Interviewer: The target is a bacterial bleomycin resistance protein, and the starting binder is a three-helix minibinder.

Target sequence: MFGGPIPILRSFDEARTKAFYIDFLGFEMVFEHLFEPGLPLYFGVRRGECQLHVSEHYGDGSPGAAVRIPVDDVVAYAAALRAHHHGNARPGIPGSTPWGTREITITDPSGNRLTFYSTDPERQDDTDA

Starting binder: SEEEEIKKLLLAFYADPEFYKKKWPVYRDAIIEKDRKNPSKEEMDEFIKELQKKQAEDFRKYLKEKGLQ

Co-folded model of the target and the binder:
């Protein structure tokens, strides 16, 4: 059995990236590794079973990474983000896909794209496995 | 100042290609392995402190090897 992956996302702006993942997206910071101010930051966040690492270190990730994150109810999540919005991102209403999901894509301050998705309730018969 | 000189030496350590070949991947992989086990916040904070001590030791060794101390 394989375990879940931990994506390492490239970051270029510590303060904006922390605010995005923690204050906006509602992830919990699990750790932060910064030897001295001015050196590259590496930190980890978590929400449920989703673990992400964010790195300012050279070579740790490709700019513009894409990550797909299953959530129980993306419609409720998107509504919660809009209701508690404190940043400059404005998530839209999750859209339906031909393959039976509803999803939204949100771009972080460094250009990484996070797609949150859930099974579309109006297509449950087709996605039952 | 002494603080400015130390920071300049730290930047040199991080600019050395050996750092990204032999040091940062080791630190990063240790962080990943620890975080994968879902440690408590206290356990993770203590782990990070120990890792920073190791990093300080590696920096001191780097300075000695380069004759910068």
């Amino acid at each position: 059995m394989f375990g879940g992956p931990i994506p390492i996302l490239r970051s270029f702006d510590e303060a904006r990236t922390k605010a995005f993942y923690i204050d906006f997206l509602g992830f919990e910071m699990v750790f932060e590794h910064l030897f001295e101010p001015g050196l590259p930051l590496y930190f980890g966040v978590r929400r449920g079973e989703c673990q992400l690492h964010v790195s300012e270190h050279y070579g740790d990730g490709s700019p513009g990474a894409a990550v797909r994150i299953p959530v129980d109810d993306v419609v409720a999540y998107a509504a919660a983000l809009r209701a508690h919005h404190h940043g400059n991102a404005r998530p839209g209403i999750p859209g339906s896909t031909p393959w039976g999901t509803r999803e939204i894509t949100i771009t972080d301050p460094s250009g990484n794209r996070l797609t949150f998705y859930s099974t579309d309730p109006e297509r449950q018969d087709d996605t039952d496995a | 100042s002494e603080e400015e000189e130390i920071k300049k030496l730290l930047l040199a350590f991080y600019a050395d290609p050996e750092f990204y070949k032999k040091k940062w991947p080791v630190y990063r992989d240790a962080i990943i392995e620890k975080d994968r086990k879902n440690p408590s916040k206290e356990e993770m904070d203590e782990f990070i402190k120990e890792l920073q001590k190791k990093q300080a030791e590696d920096f001191r060794k780097y300075l000695k090897e380069k004759g910068l101390q």

What is the site like?

Designer: It spans strands bearing the target's Phe31, His33, Tyr42 and His53, and loops bearing Phe35, Glu36, Leu39 and Asp60. All structures and binding outcomes here are computed, not measured. Each candidate is compared with the template, the best binder so far.

Interviewer: What happens with lysine in place of Leu11 and methionine in place of Phe59?

Designer: The model finds this candidate more likely to bind, so it becomes the template. In helix 1, Leu11 rests on the target's Leu39, whereas lysine lies against Phe35 and forms a salt bridge with Glu36. Position 59, in helix 3, has no stable contact either way. The charge pairing may help, but neither replacement is tested alone.

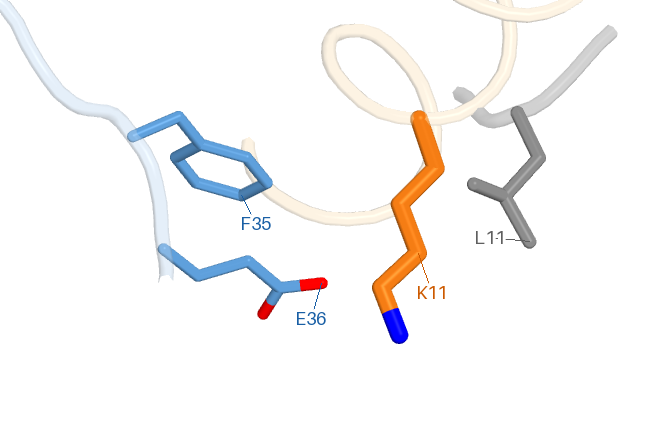
Lysine in place of Leu11 near Phe35 and Glu36, with the old side chain gray and overlaid on the new pose, the new one orange and target residues blue. Each close-up shows one of several predicted models, with close polar atoms joined by dashes; the text counts only contacts that most of the models share.

Interviewer: And glycine in place of Gln55?

Designer: That is less likely to bind, by the model. The helix 3 glutamine hydrogen-bonds to the target's His33, and glycine has no side chain to do so. Its flexibility may also loosen the helix.

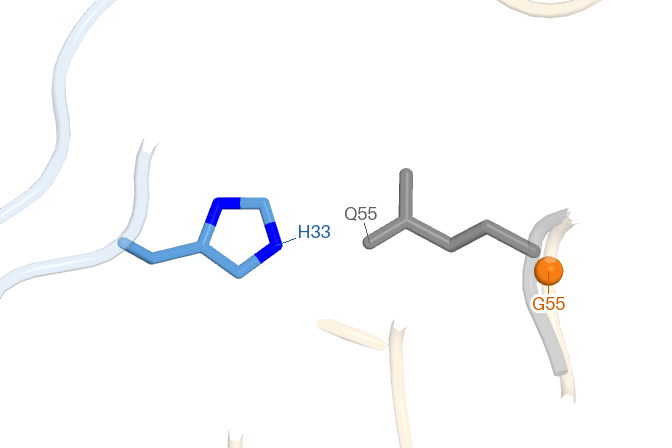
Glycine in place of Gln55, near the target's His33.

Interviewer: What about methionine in place of Tyr14?

Designer: Binding is predicted to be less likely. Methionine keeps this helix 1 position against the target's Leu39 and Pro40 and even adds Phe35, so lost partners are not the explanation. Perhaps a rigid ring fits that loop better than a flexible chain.

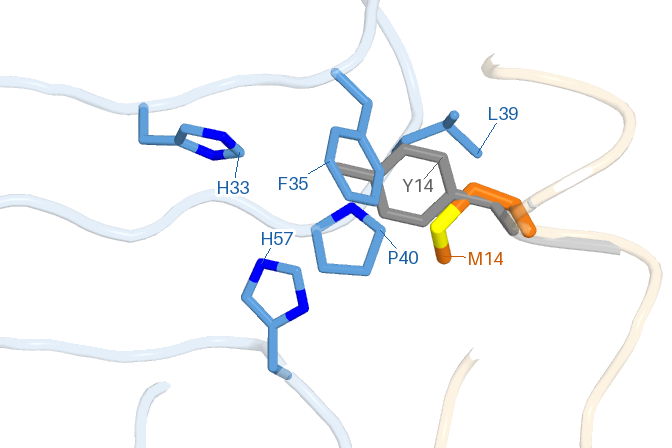
Methionine in place of Tyr14, with the target's Phe35, Leu39 and Pro40.

Interviewer: Lysine in place of Glu65?

Designer: By the model, it is about as likely to bind, and the template stays. Neither residue, late in helix 3, holds a contact with the target, which probably explains why reversing the charge matters so little.

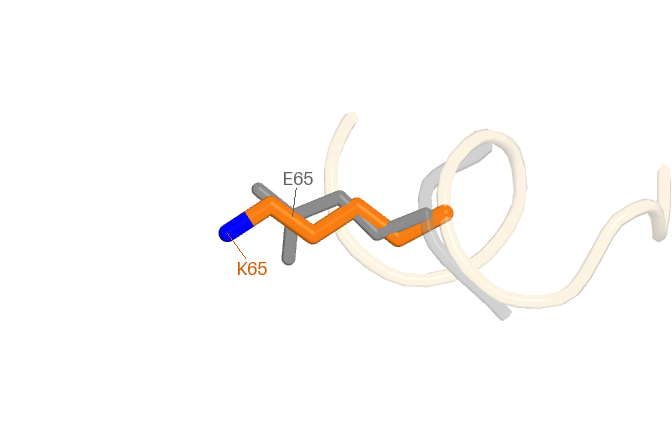
Lysine in place of Glu65, with no target residue close enough to show.

Interviewer: How about valine in place of Leu10 with leucine in place of Gln52?

Designer: The predicted likelihood of binding is essentially unchanged, so neither is kept. In helix 1, position 10 trades the target's Phe35 for Leu34. In helix 3, position 52 keeps the target's His33 and adds Leu34. Both could be neutral, or their effects could cancel.

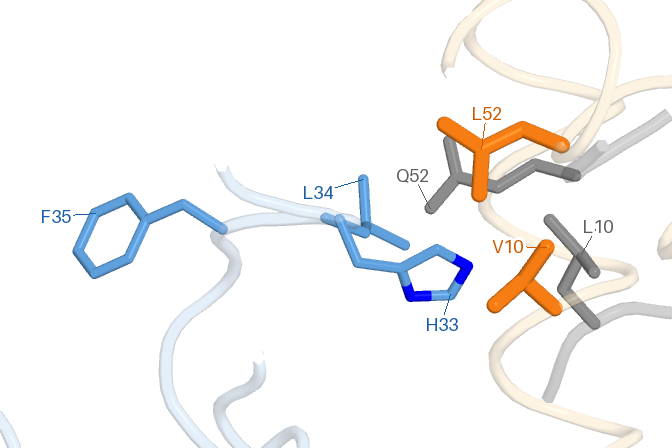
Valine in place of Leu10 and leucine in place of Gln52, with the target's His33, Leu34 and Phe35.

Interviewer: What does asparagine in place of Arg28 do?

Designer: It makes the candidate far less likely to bind, by the model. From helix 2, arginine lies against the target's Tyr42 and forms a salt bridge with Asp60. Asparagine still touches Tyr42 and hydrogen-bonds to it, but is short and neutral. Losing the charge pair is the probable cost.

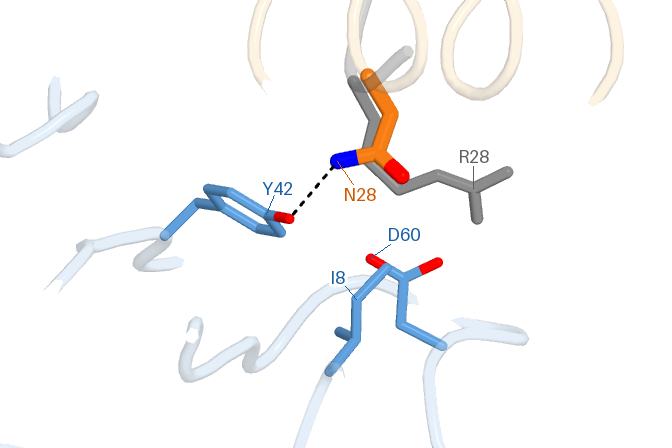
Asparagine in place of Arg28, with the target's Tyr42 and Asp60.

Interviewer: And valine in place of Ile31?

Designer: The model rates it less likely to bind. This helix 2 isoleucine nestles among the target's Phe31, His33 and Tyr42. Valine, one carbon smaller, reaches only Phe31, and presumably leaves that aromatic patch underfilled.

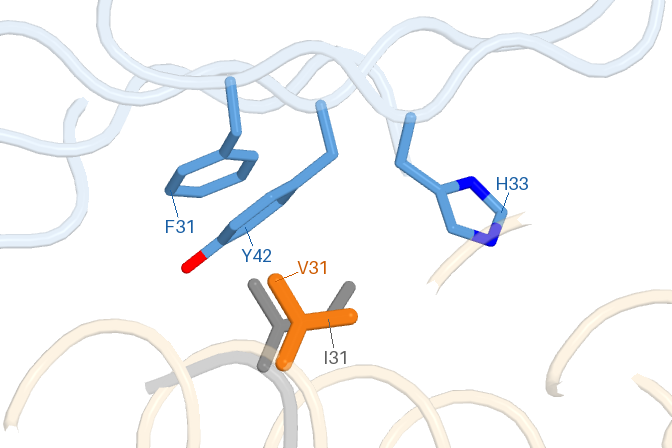
Valine in place of Ile31, with the target's Phe31, His33 and Tyr42.

Interviewer: Phenylalanine in place of Gln52?

Designer: This candidate is more likely to bind, by the model, and takes over as the template. Glutamine touches only the target's His33, while the ring spans His33, Leu34 and Phe35. A broad nonpolar face seems to suit that stretch. The earlier leucine falls short of Phe35, although its companion replacement clouds the comparison.

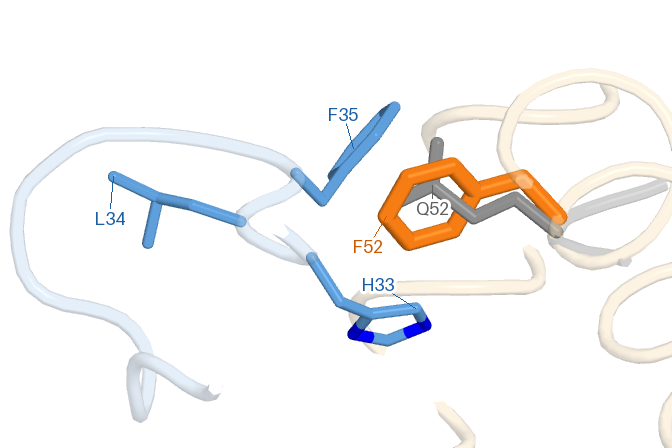
Phenylalanine in place of Gln52, with the target's His33, Leu34 and Phe35.

Interviewer: What about phenylalanine in place of Asn38?

Designer: Binding becomes more likely in the model, and the replacement joins the template. Asn38, in the loop between helices 2 and 3, hydrogen-bonds to the target's Arg46. The ring instead lies against Arg46, Glu49 and Gln51, polar residues whose carbon stems still offer a surface to cover. That coverage, with the binder's Met44 now touching the target's Val30, may outweigh the lost bond.

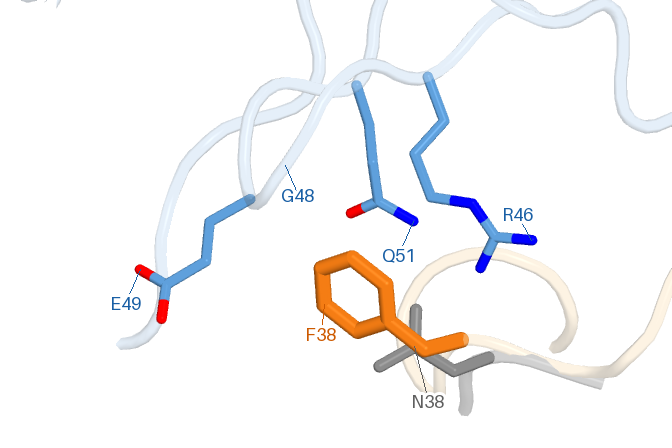
Phenylalanine in place of Asn38, with the target's Arg46, Glu49 and Gln51.

Interviewer: How do glutamate in place of Arg28 and tyrosine in place of Leu51 fare?

Designer: Together they are far less likely to bind, by the model, which cannot place the binder with confidence. In the template, Arg28 pairs with the target's Asp60, and Leu51, in helix 3, only grazes the target's His33. Glutamate could repel Asp60, consistent with the asparagine result, but the tyrosine may contribute too.

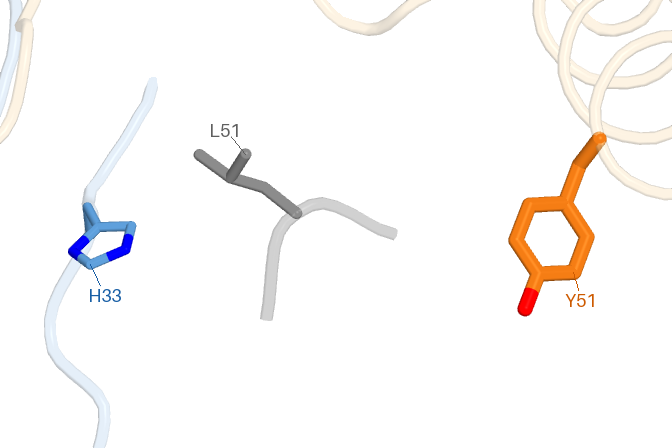
Tyrosine in place of Leu51 near the target's His33, with the variant overlaid on the template's pose.

Interviewer: Isoleucine in place of Leu10?

Designer: The model sees it as about equally likely to bind, so leucine stays. Both rest on the target's Phe35, which apparently accepts either nonpolar shape.

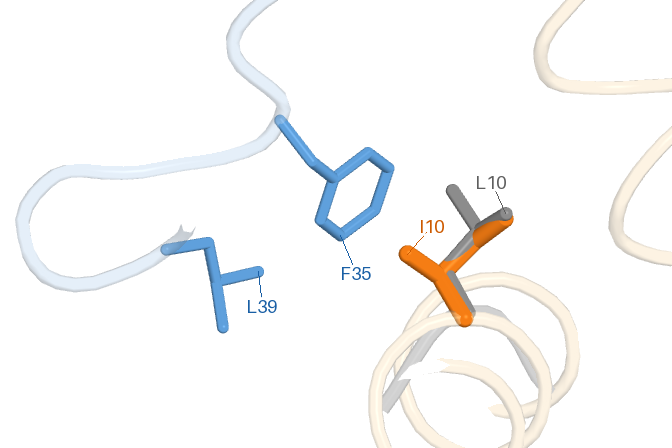
Isoleucine in place of Leu10, with the target's Phe35 and Leu39.

Interviewer: And glutamine in place of Lys11?

Designer: The predicted chance of binding holds roughly level, and lysine remains. The salt bridge to the target's Glu36 becomes a hydrogen bond, suggesting that a neutral polar partner serves about as well here.

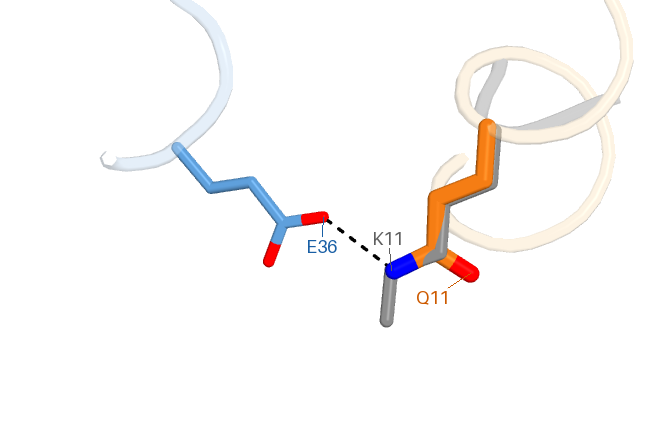
Glutamine in place of Lys11, beside the target's Glu36.

Interviewer: What comes of phenylalanine in place of Arg36?

Designer: By the model, it is neither more nor less likely to bind, and is not adopted. The helix 2 arginine hydrogen-bonds to the backbone of the target's Gly4, whereas the ring sits on Pro5 and Ile6. The trade appears even.

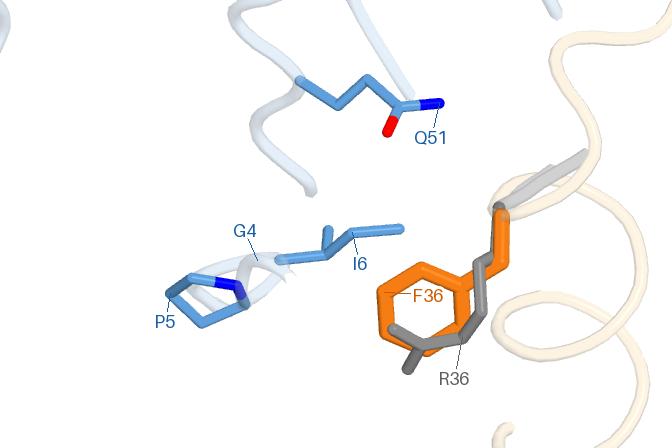
Phenylalanine in place of Arg36, with the target's Gly4, Pro5 and Ile6.

Interviewer: Tyrosine in place of Ile48?

Designer: The model makes this candidate far less likely to bind. Both side chains, in helix 3, touch the target's Phe31 and His33, but neighboring contacts vanish. The binder's Ile31, Phe38 and Met44 lose the target's Tyr42, Glu49 and Val30, respectively. The larger ring may wedge the surfaces apart.

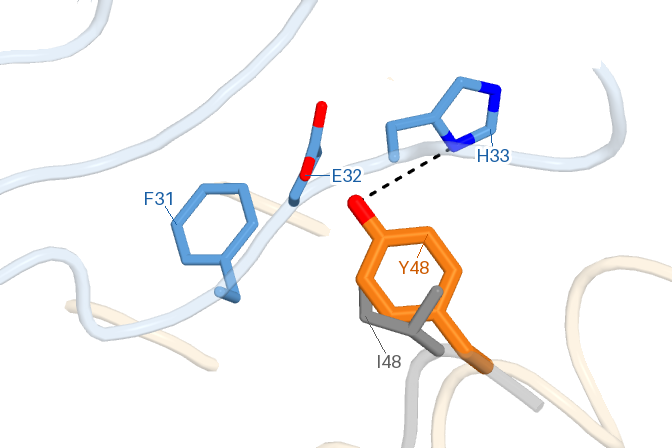
Tyrosine in place of Ile48, with the target's Phe31, Glu32 and His33.

Interviewer: What about threonine in place of Asp35?

Designer: It is about as likely to bind, by the model, so aspartate stays. At this helix 2 position, both touch the target's Phe31, hydrogen-bond to His53 and bond through their backbone to Gln51. The negative charge seems dispensable.

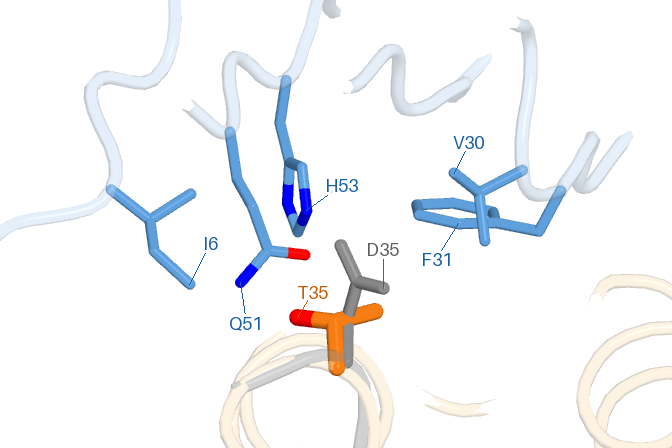
Threonine in place of Asp35, with the target's Phe31, Gln51 and His53.

Interviewer: And leucine in place of Met44?

Designer: The modelled likelihood of binding hardly moves, and methionine is retained. Either helix 3 residue covers the target's Val30 and Phe31, as one might expect from nonpolar side chains of similar size.

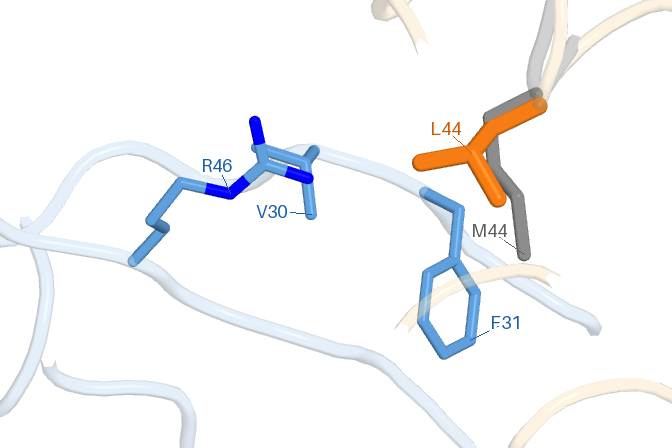
Leucine in place of Met44, with the target's Val30 and Phe31.

Interviewer: Which design comes out best overall?

Designer: The template carrying lysine in place of Leu11, methionine in place of Phe59, and phenylalanine in place of both Gln52 and Asn38. By the model, it is far more likely to bind than the starting design, and its interface is predicted with confidence.

Its sequence: SEEEEIKKLLKAFYADPEFYKKKWPVYRDAIIEKDRKFPSKEEMDEFIKELFKKQAEDMRKYLKEKGLQ

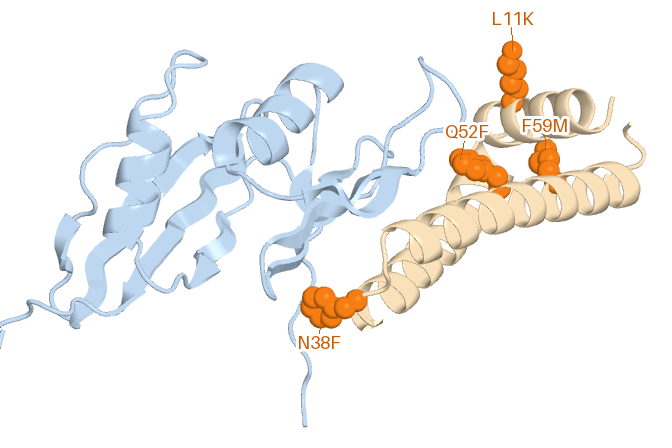
The final complex, with the target pale blue, the binder pale orange and side chains differing from the start as orange spheres.

Interviewer: So what does this target want from a binder?

Designer: The predictions favor a snug nonpolar center, with the binder's Ile31 and Ile48 against the target's Phe31 and His33. They favor aromatic rings around it: binder position 14 on the target's Leu39 and Pro40, position 52 along His33 to Phe35, and position 38 against Arg46, Glu49 and Gln51.

Among polar contacts, they favor the binder's Arg28 pairing with the target's Asp60, and its Gln55 bonding to His33. The binder's Trp24 also hydrogen-bonds to Asp60, though it is never varied. Positions 11 and 35 accept the polar alternatives tried, and positions 10 and 44 accept similar nonpolar ones. The predictions argue against removing the positive charge at 28, shrinking 31, putting a bulky ring at 48, trading the ring at 14 for methionine or stripping the side chain from 55.